# Designing a minibinder for VapC ribonuclease R02377

The target is VapC ribonuclease R02377 from Rhizobium meliloti.

Target sequence: MSFVDGSVIVAILNEEPGFEELEKRLSDADGKLCVSPLVRFEAVAALTRLRIIATKGKADRSDLIGEARELVDSFIQALSASEVTIDSHTGVRALDAMARYGKVAGHPAALNLGDCFAYAAAKESGLTLIYKGNDFSQTDLG

Starting binder: NRHRRAARRFASLLRRVYPGAAAEEVRREAEALDPSSDPFEVLRVLRRFARSWARAAAEAEDPNSPSMRELRRLFREFLRSFQ

Computed backbone of the complex, before any changes:
Amino acid sequence: MSFVDGSVIVAILNEEPGFEELEKRLSDADGKLCVSPLVRFEAVAALTRLRIIATKGKADRSDLIGEARELVDSFIQALSASEVTIDSHTGVRALDAMARYGKVAGHPAALNLGDCFAYAAAKESGLTLIYKGNDFSQTDLG
Amino acid sequence: NRHRRAARRFASLLRRVYPGAAAEEVRREAEALDPSSDPFEVLRVLRRFARSWARAAAEAEDPNSPSMRELRRLFREFLRSFQ
């Protein structure tokens, strides 16, 4: 079972350079794919921001958010990805990730909030983490 | 086949409001999908539909015009047909 970081969803849907390799990683993954509520949130937020920029701030923001939500939902549904919960135990592991690999801690991995929770979700369940580029390459999940 | 009808209506309107769009290619790809299609084929079609819409919206003089709002509604109808 593999956990999909939000940057992967955005890279594929926005056709960022190298997205084909990310699609191949999802296709080659052994077992189920999963995301979290935070991954869904971050993907929607990132797509919305990209579309605000692309439409030069002229497009209706509520329309862009609704569209991005449906696009991310369709992505998750198409892959039959499941959603793991974020609870207080996940929060504790995310704080441990911040202390060890966080940008706040000055570590070269420079994990931000979303990265710490993706790390925590993957470690908590022994999952493979599917991520873009080098986002986690300097962690023990890299 | 709700996705096919949505794709036809989207492509028809896209051709009228954004003449440079590859509306026929988008329509053909969507019409090839069925309930048993490979998930990654579905994803590819979703991605290419999203790209066509994003280009049209980015190049529109008014992305909130009645025509652009209708095109957005048809795009979202297509997305929901897979949910």

Every structure and binding outcome here is predicted by computation, not measured in an assay.

## Helix 3 and the hydrophobic patch

Q: Should we worry that the binder changes F40S, L46T and R80W might harm binding?

A: Yes, binding is predicted to worsen greatly, so the starting design remains our baseline. There, F40 rests on target L26, S27 and L79, L46 meets target S74, and R80 forms a salt bridge with target E70. The candidate cannot be placed reliably. Losing both hydrophobic surface and a charge pair is a plausible cause.

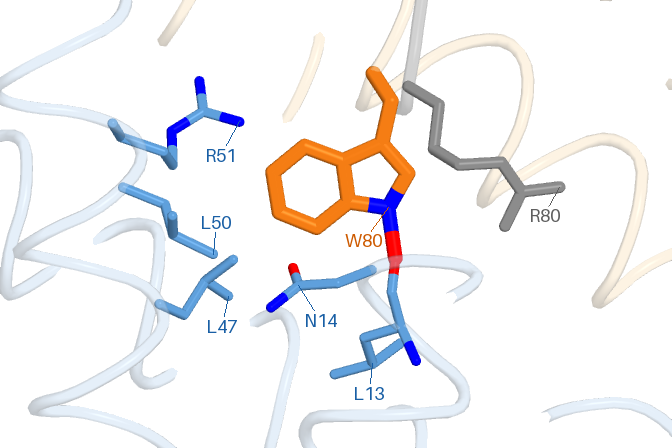
R80W near target L13, N14, L47, L50 and R51, with the old binder laid onto the new pose, the old side chain gray, the new orange and target residues blue. Each close-up shows one of several predicted models, with close polar atoms joined by dashes; the discussion ignores those that don't recur across predictions.

Q: Do L43F, A50I and Q83N make a better or a worse binder?

A: A far worse one, by prediction, and the baseline stays. L43 touches target I12, E23 and F75, whereas F43 meets target L13, S74, F75 and A78 in a shifted pose. I50 adds target R51, and N83 loses the hydrogen bond to target E70's backbone. Extra bulk may push helix 3 out of place.

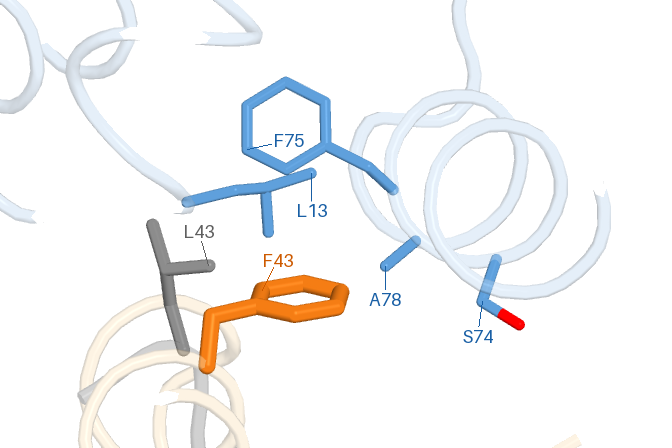
L43F with target L13, S74, F75 and A78, the old binder laid onto the new pose.

Q: True or false: R27E, F40M and L43I would cost some binding.

A: False; predicted binding improves, and this candidate becomes the baseline. I43 settles against target F75, A78 and L79, a nonpolar patch that may suit its branched shape. M40 keeps target L26 and S27 while trading target L79 for E23. Binder position 27 makes no lasting contact either way.

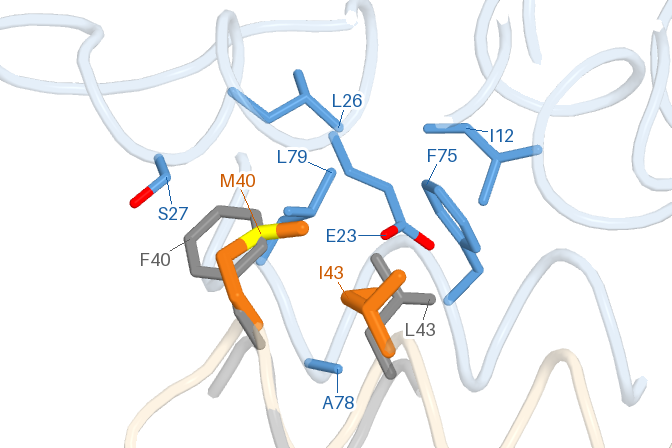
L43I and F40M among target E23, L26, S27, F75, A78 and L79.

Q: Is the candidate with P39M, M40Y and A57L affinity-enhancing, affinity-reducing or neutral?

A: Neutral, as modelled, so it is set aside. P39 only grazes target A78, while M39 reaches target L33 and L79. Y40 gives up target L26, and L57 engages target R51 and T55. Binder A54 and A58 lose contacts, so gains and losses may cancel.

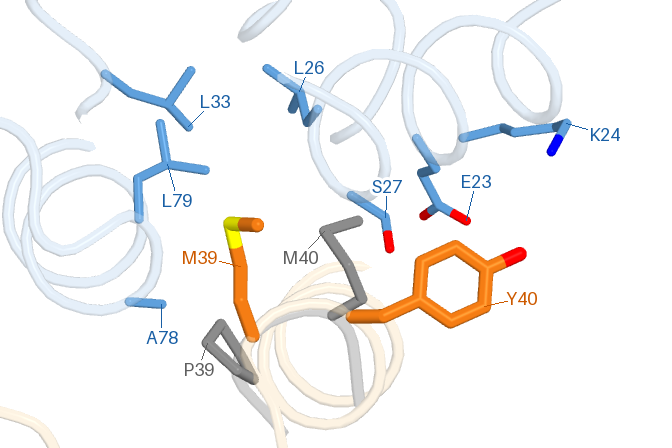
M40Y and P39M beside target E23, L26, S27, L33, A78 and L79.

## The target's K58 loop and acidic helix

Q: Is there reason to fear for binding with S12A, R55E, A57V and F75Y?

A: No, binding is predicted to improve, and all four changes join the baseline. Where A57 hardly reaches target T55, V57 lies against T55, K58 and A59. Y75 meets target E67, which F75 does not steadily touch. Binder positions 12 and 55 make no steady contact, so the added packing is the likelier explanation, though no change is tested alone.

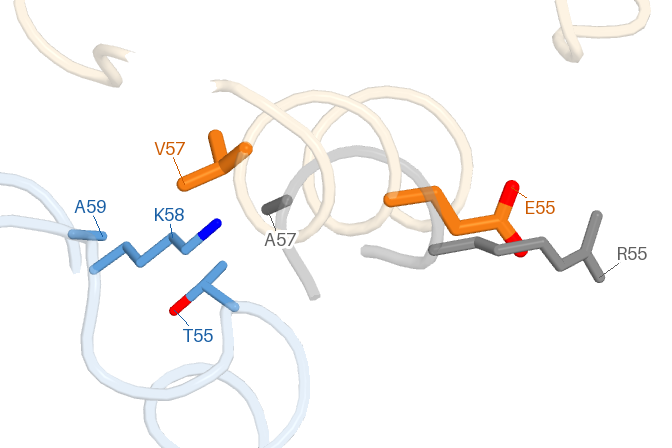
A57V and R55E, shown with target T55, K58 and A59.

Q: How would you assess M40Y, A60F, R72Y and Y75K: a better binder or a worse one?

A: Much worse in the prediction, and none is kept. F60 loses the backbone hydrogen bond that A60 makes to target K58. Y72 still touches target D63 but cannot form arginine's salt bridge. K75 pairs with target E67 and Y40 bonds to target L26's backbone, apparently without making up the difference.

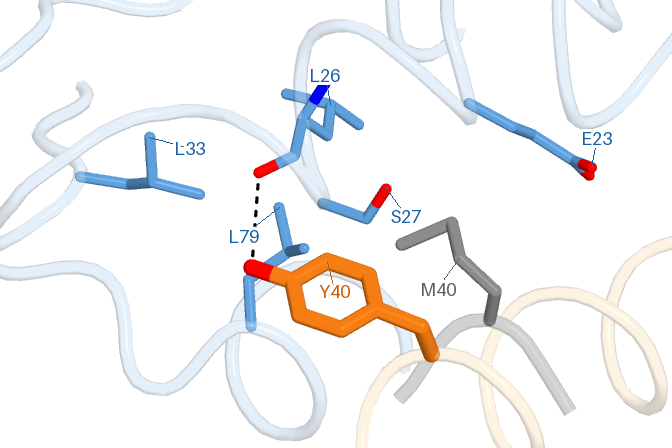
M40Y among target E23, L26, S27, L33 and L79.

Q: True or false: R51H, R72K, F82H and Q83N would weaken binding.

A: False; computed binding is about the same, and the baseline stands. K72 preserves the salt bridge to target D63, and H51 replaces a salt bridge to target E15 with a hydrogen bond. N83 still bonds to target S74, while binder position 82 stays marginal. Keeping these polar partners may explain the tolerance.

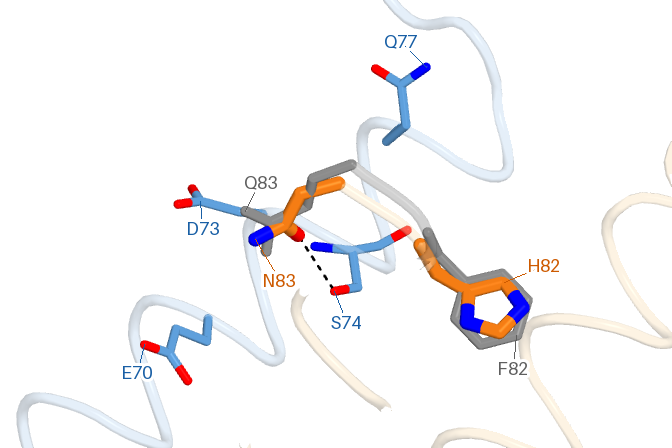
Q83N and F82H beside target E70, D73, S74 and Q77.

Q: How would you classify M40Y, W53N, A58Q and R72I: enhancing, reducing or neutral?

A: Strongly reducing for predicted affinity, so the candidate is dropped. In the baseline, W53 hydrogen-bonds to target E67, A58 nestles against target T55 and K56, and R72 pairs with target D63. Glutamine might crowd the loop, and isoleucine removes a charge, but without a dependable pose these remain guesses.

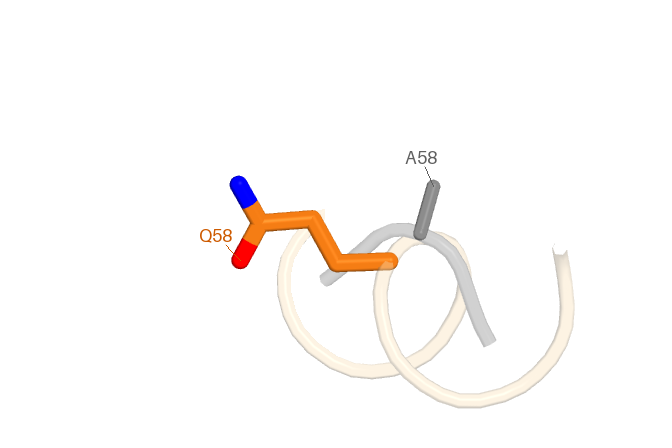
A58Q, with the old binder laid onto the new pose and no target residue near enough to draw.

## Along helices 3 and 4

Q: Should we worry about binding after M40F, L46F, L79A and S81R?

A: Yes, it is predicted to fall sharply, and we keep the baseline. Binder L79 lies on target E70 and L71 and makes a backbone hydrogen bond to S74; A79 merely brushes S74. F40 adds target S27 and L79, F46 stays on target S74, and R81 finds no steady partner. Shortening the leucine may loosen helix 4, where R72 also loses its salt bridge to target D63.

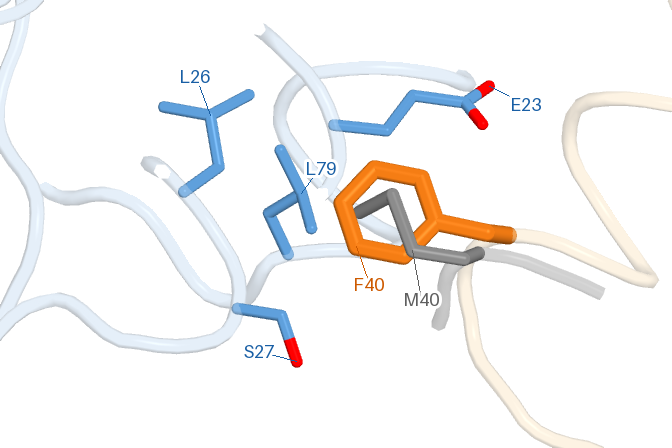
M40F with target E23, L26, S27 and L79.

Q: Would E59D and F82H give a better or a worse binder?

A: Neither; the prediction is comparable, and the baseline is unchanged. The shorter D59 loses E59's salt bridge to target K56 and only skims target K58. H82, like F82, scarcely meets target S74 and Q77. That salt bridge therefore seems dispensable.

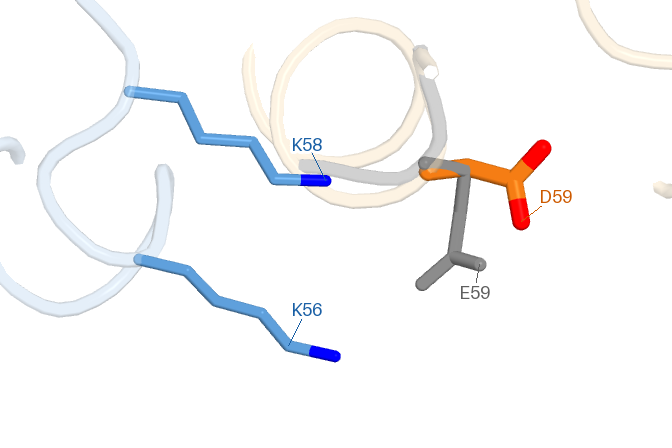
E59D beside target K56 and K58.

Q: True or false: I43H, E59Q and Q83H would cost the binder some of its hold.

A: True, predicted binding drops, and the changes are discarded. H43 hydrogen-bonds to target E23 but leaves target A78, placing a polar ring against target F75 and L79. Q59 loses the pairing with target K56, while H83 keeps bonds to target E70 and S74. Since the previous candidate tolerates losing that pairing, polarity at binder position 43 is a reasonable suspect.

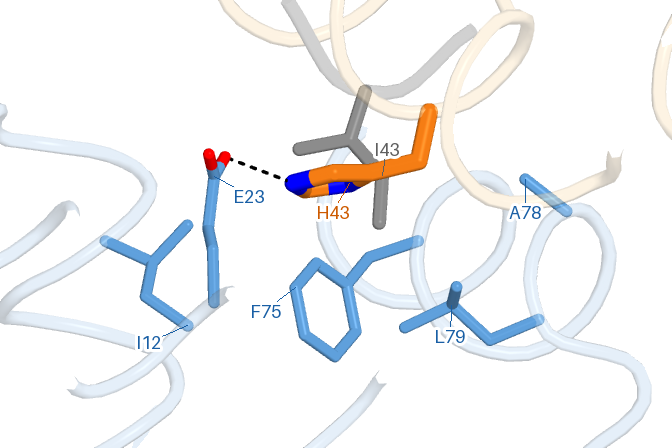
I43H among target I12, E23, F75, A78 and L79.

Q: Are W53F and P63A together affinity-enhancing, affinity-reducing or neutral?

A: Slightly enhancing, as computed, and both enter the baseline. F53 gives up tryptophan's hydrogen bond to target E67 and hardly contacts it, while binder R72 gains a salt bridge there. A63 touches target K58 just as proline does. The smaller ring may free the glutamate to pair with arginine, although either change could account for so small a gain.

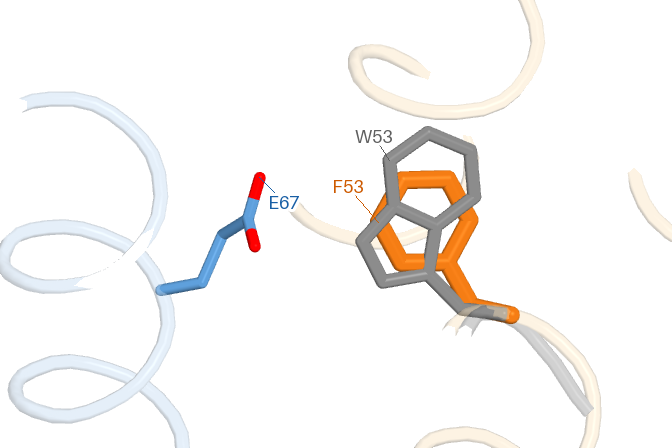
W53F beside target E67.

Q: Need we be concerned for binding with R5E, Y18R, M40F and Y75F?

A: No, predicted binding stays about level, and the baseline is retained. Binder positions 5 and 18 have no stable contact before or after. F40 adds target S27 and L79, but binder R44 and R51 lose their salt bridges. F75 rests on target E67 as Y75 does, suggesting that the tyrosine hydroxyl is not essential.

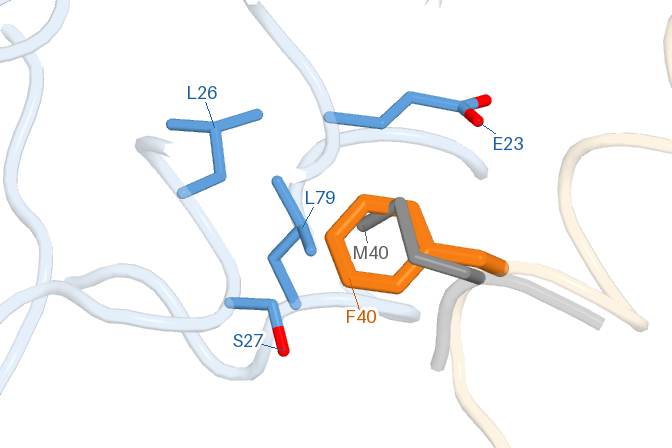
M40F against target E23, L26, S27 and L79.

Q: Do I43T and Q83Y leave us with a better or a worse binder?

A: A worse one, in the prediction, so neither is carried forward. Of isoleucine's partners, target F75, A78 and L79, the smaller and more polar T43 keeps only F75. Y83 lies along target D73, S74 and Q77 without glutamine's hydrogen bonds. Either loss could matter.

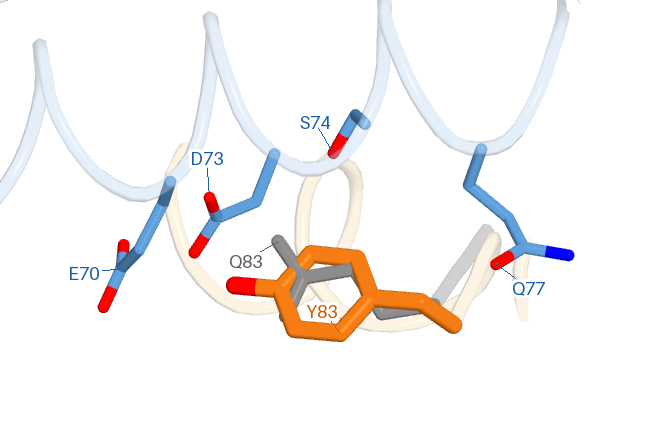
Q83Y with target E70, D73, S74 and Q77.

Q: True or false: M40F, I43L, V57E and L79A would reduce binding.

A: True, the predicted loss is large, and the baseline holds. F40 and L43 still cover the hydrophobic patch, but A79 loses target L71. E57 forms a salt bridge with target R51 while bringing its negative charge close to target E67. Repulsion and thinner packing may both contribute.

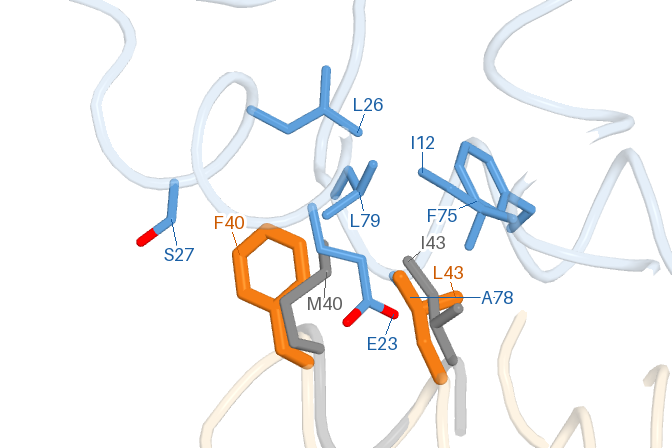
M40F and I43L among target E23, L26, S27, F75, A78 and L79.

## The whole interface

The best design carries S12A, R27E, F40M, L43I, W53F, R55E, A57V, P63A and F75Y. It is predicted to bind far better than the start, with a confidently modelled interface.

Final binder: NRHRRAARRFAALLRRVYPGAAAEEVEREAEALDPSSDPMEVIRVLRRFARSFAEAVAEAEDANSPSMRELRRLYREFLRSFQ

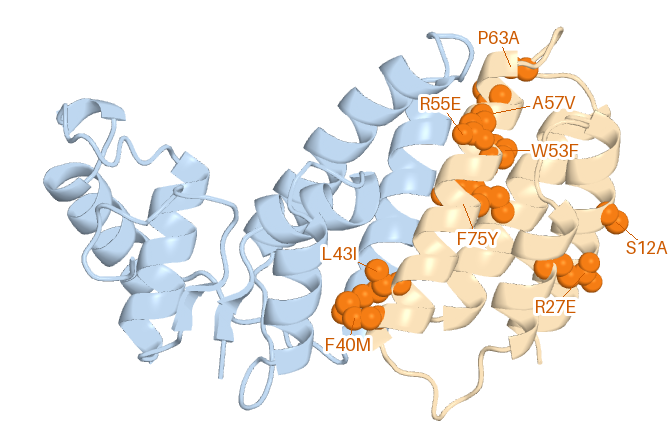
The final complex, with the target pale blue, the binder pale orange and side chains that differ from the start as orange spheres.

The predictions favor hydrophobic anchors flanked by positive charges, though every lesson is inferred from grouped changes. Binder position 43 suits isoleucine against target F75, A78 and L79, and binder position 79 suits leucine against target E70 and L71. Position 40 accepts methionine or an aromatic ring. Near the target's K58 loop, the favored binder residues are compact: V57, A58 and A60.

For the acidic surfaces, the models place binder R44, R47 and R51 by target E23 and E15, and binder R76 and R80 by target E70. They favor arginine or lysine at binder position 72, facing target D63, and glutamine or asparagine at 83, bonding to target S74.

In the binder, the predictions argue against polar or aromatic residues at 43, alanine at 79, serine at 40, glutamate at 57, bulk at 58 or 60, and loss of positive charge at 72 or 80.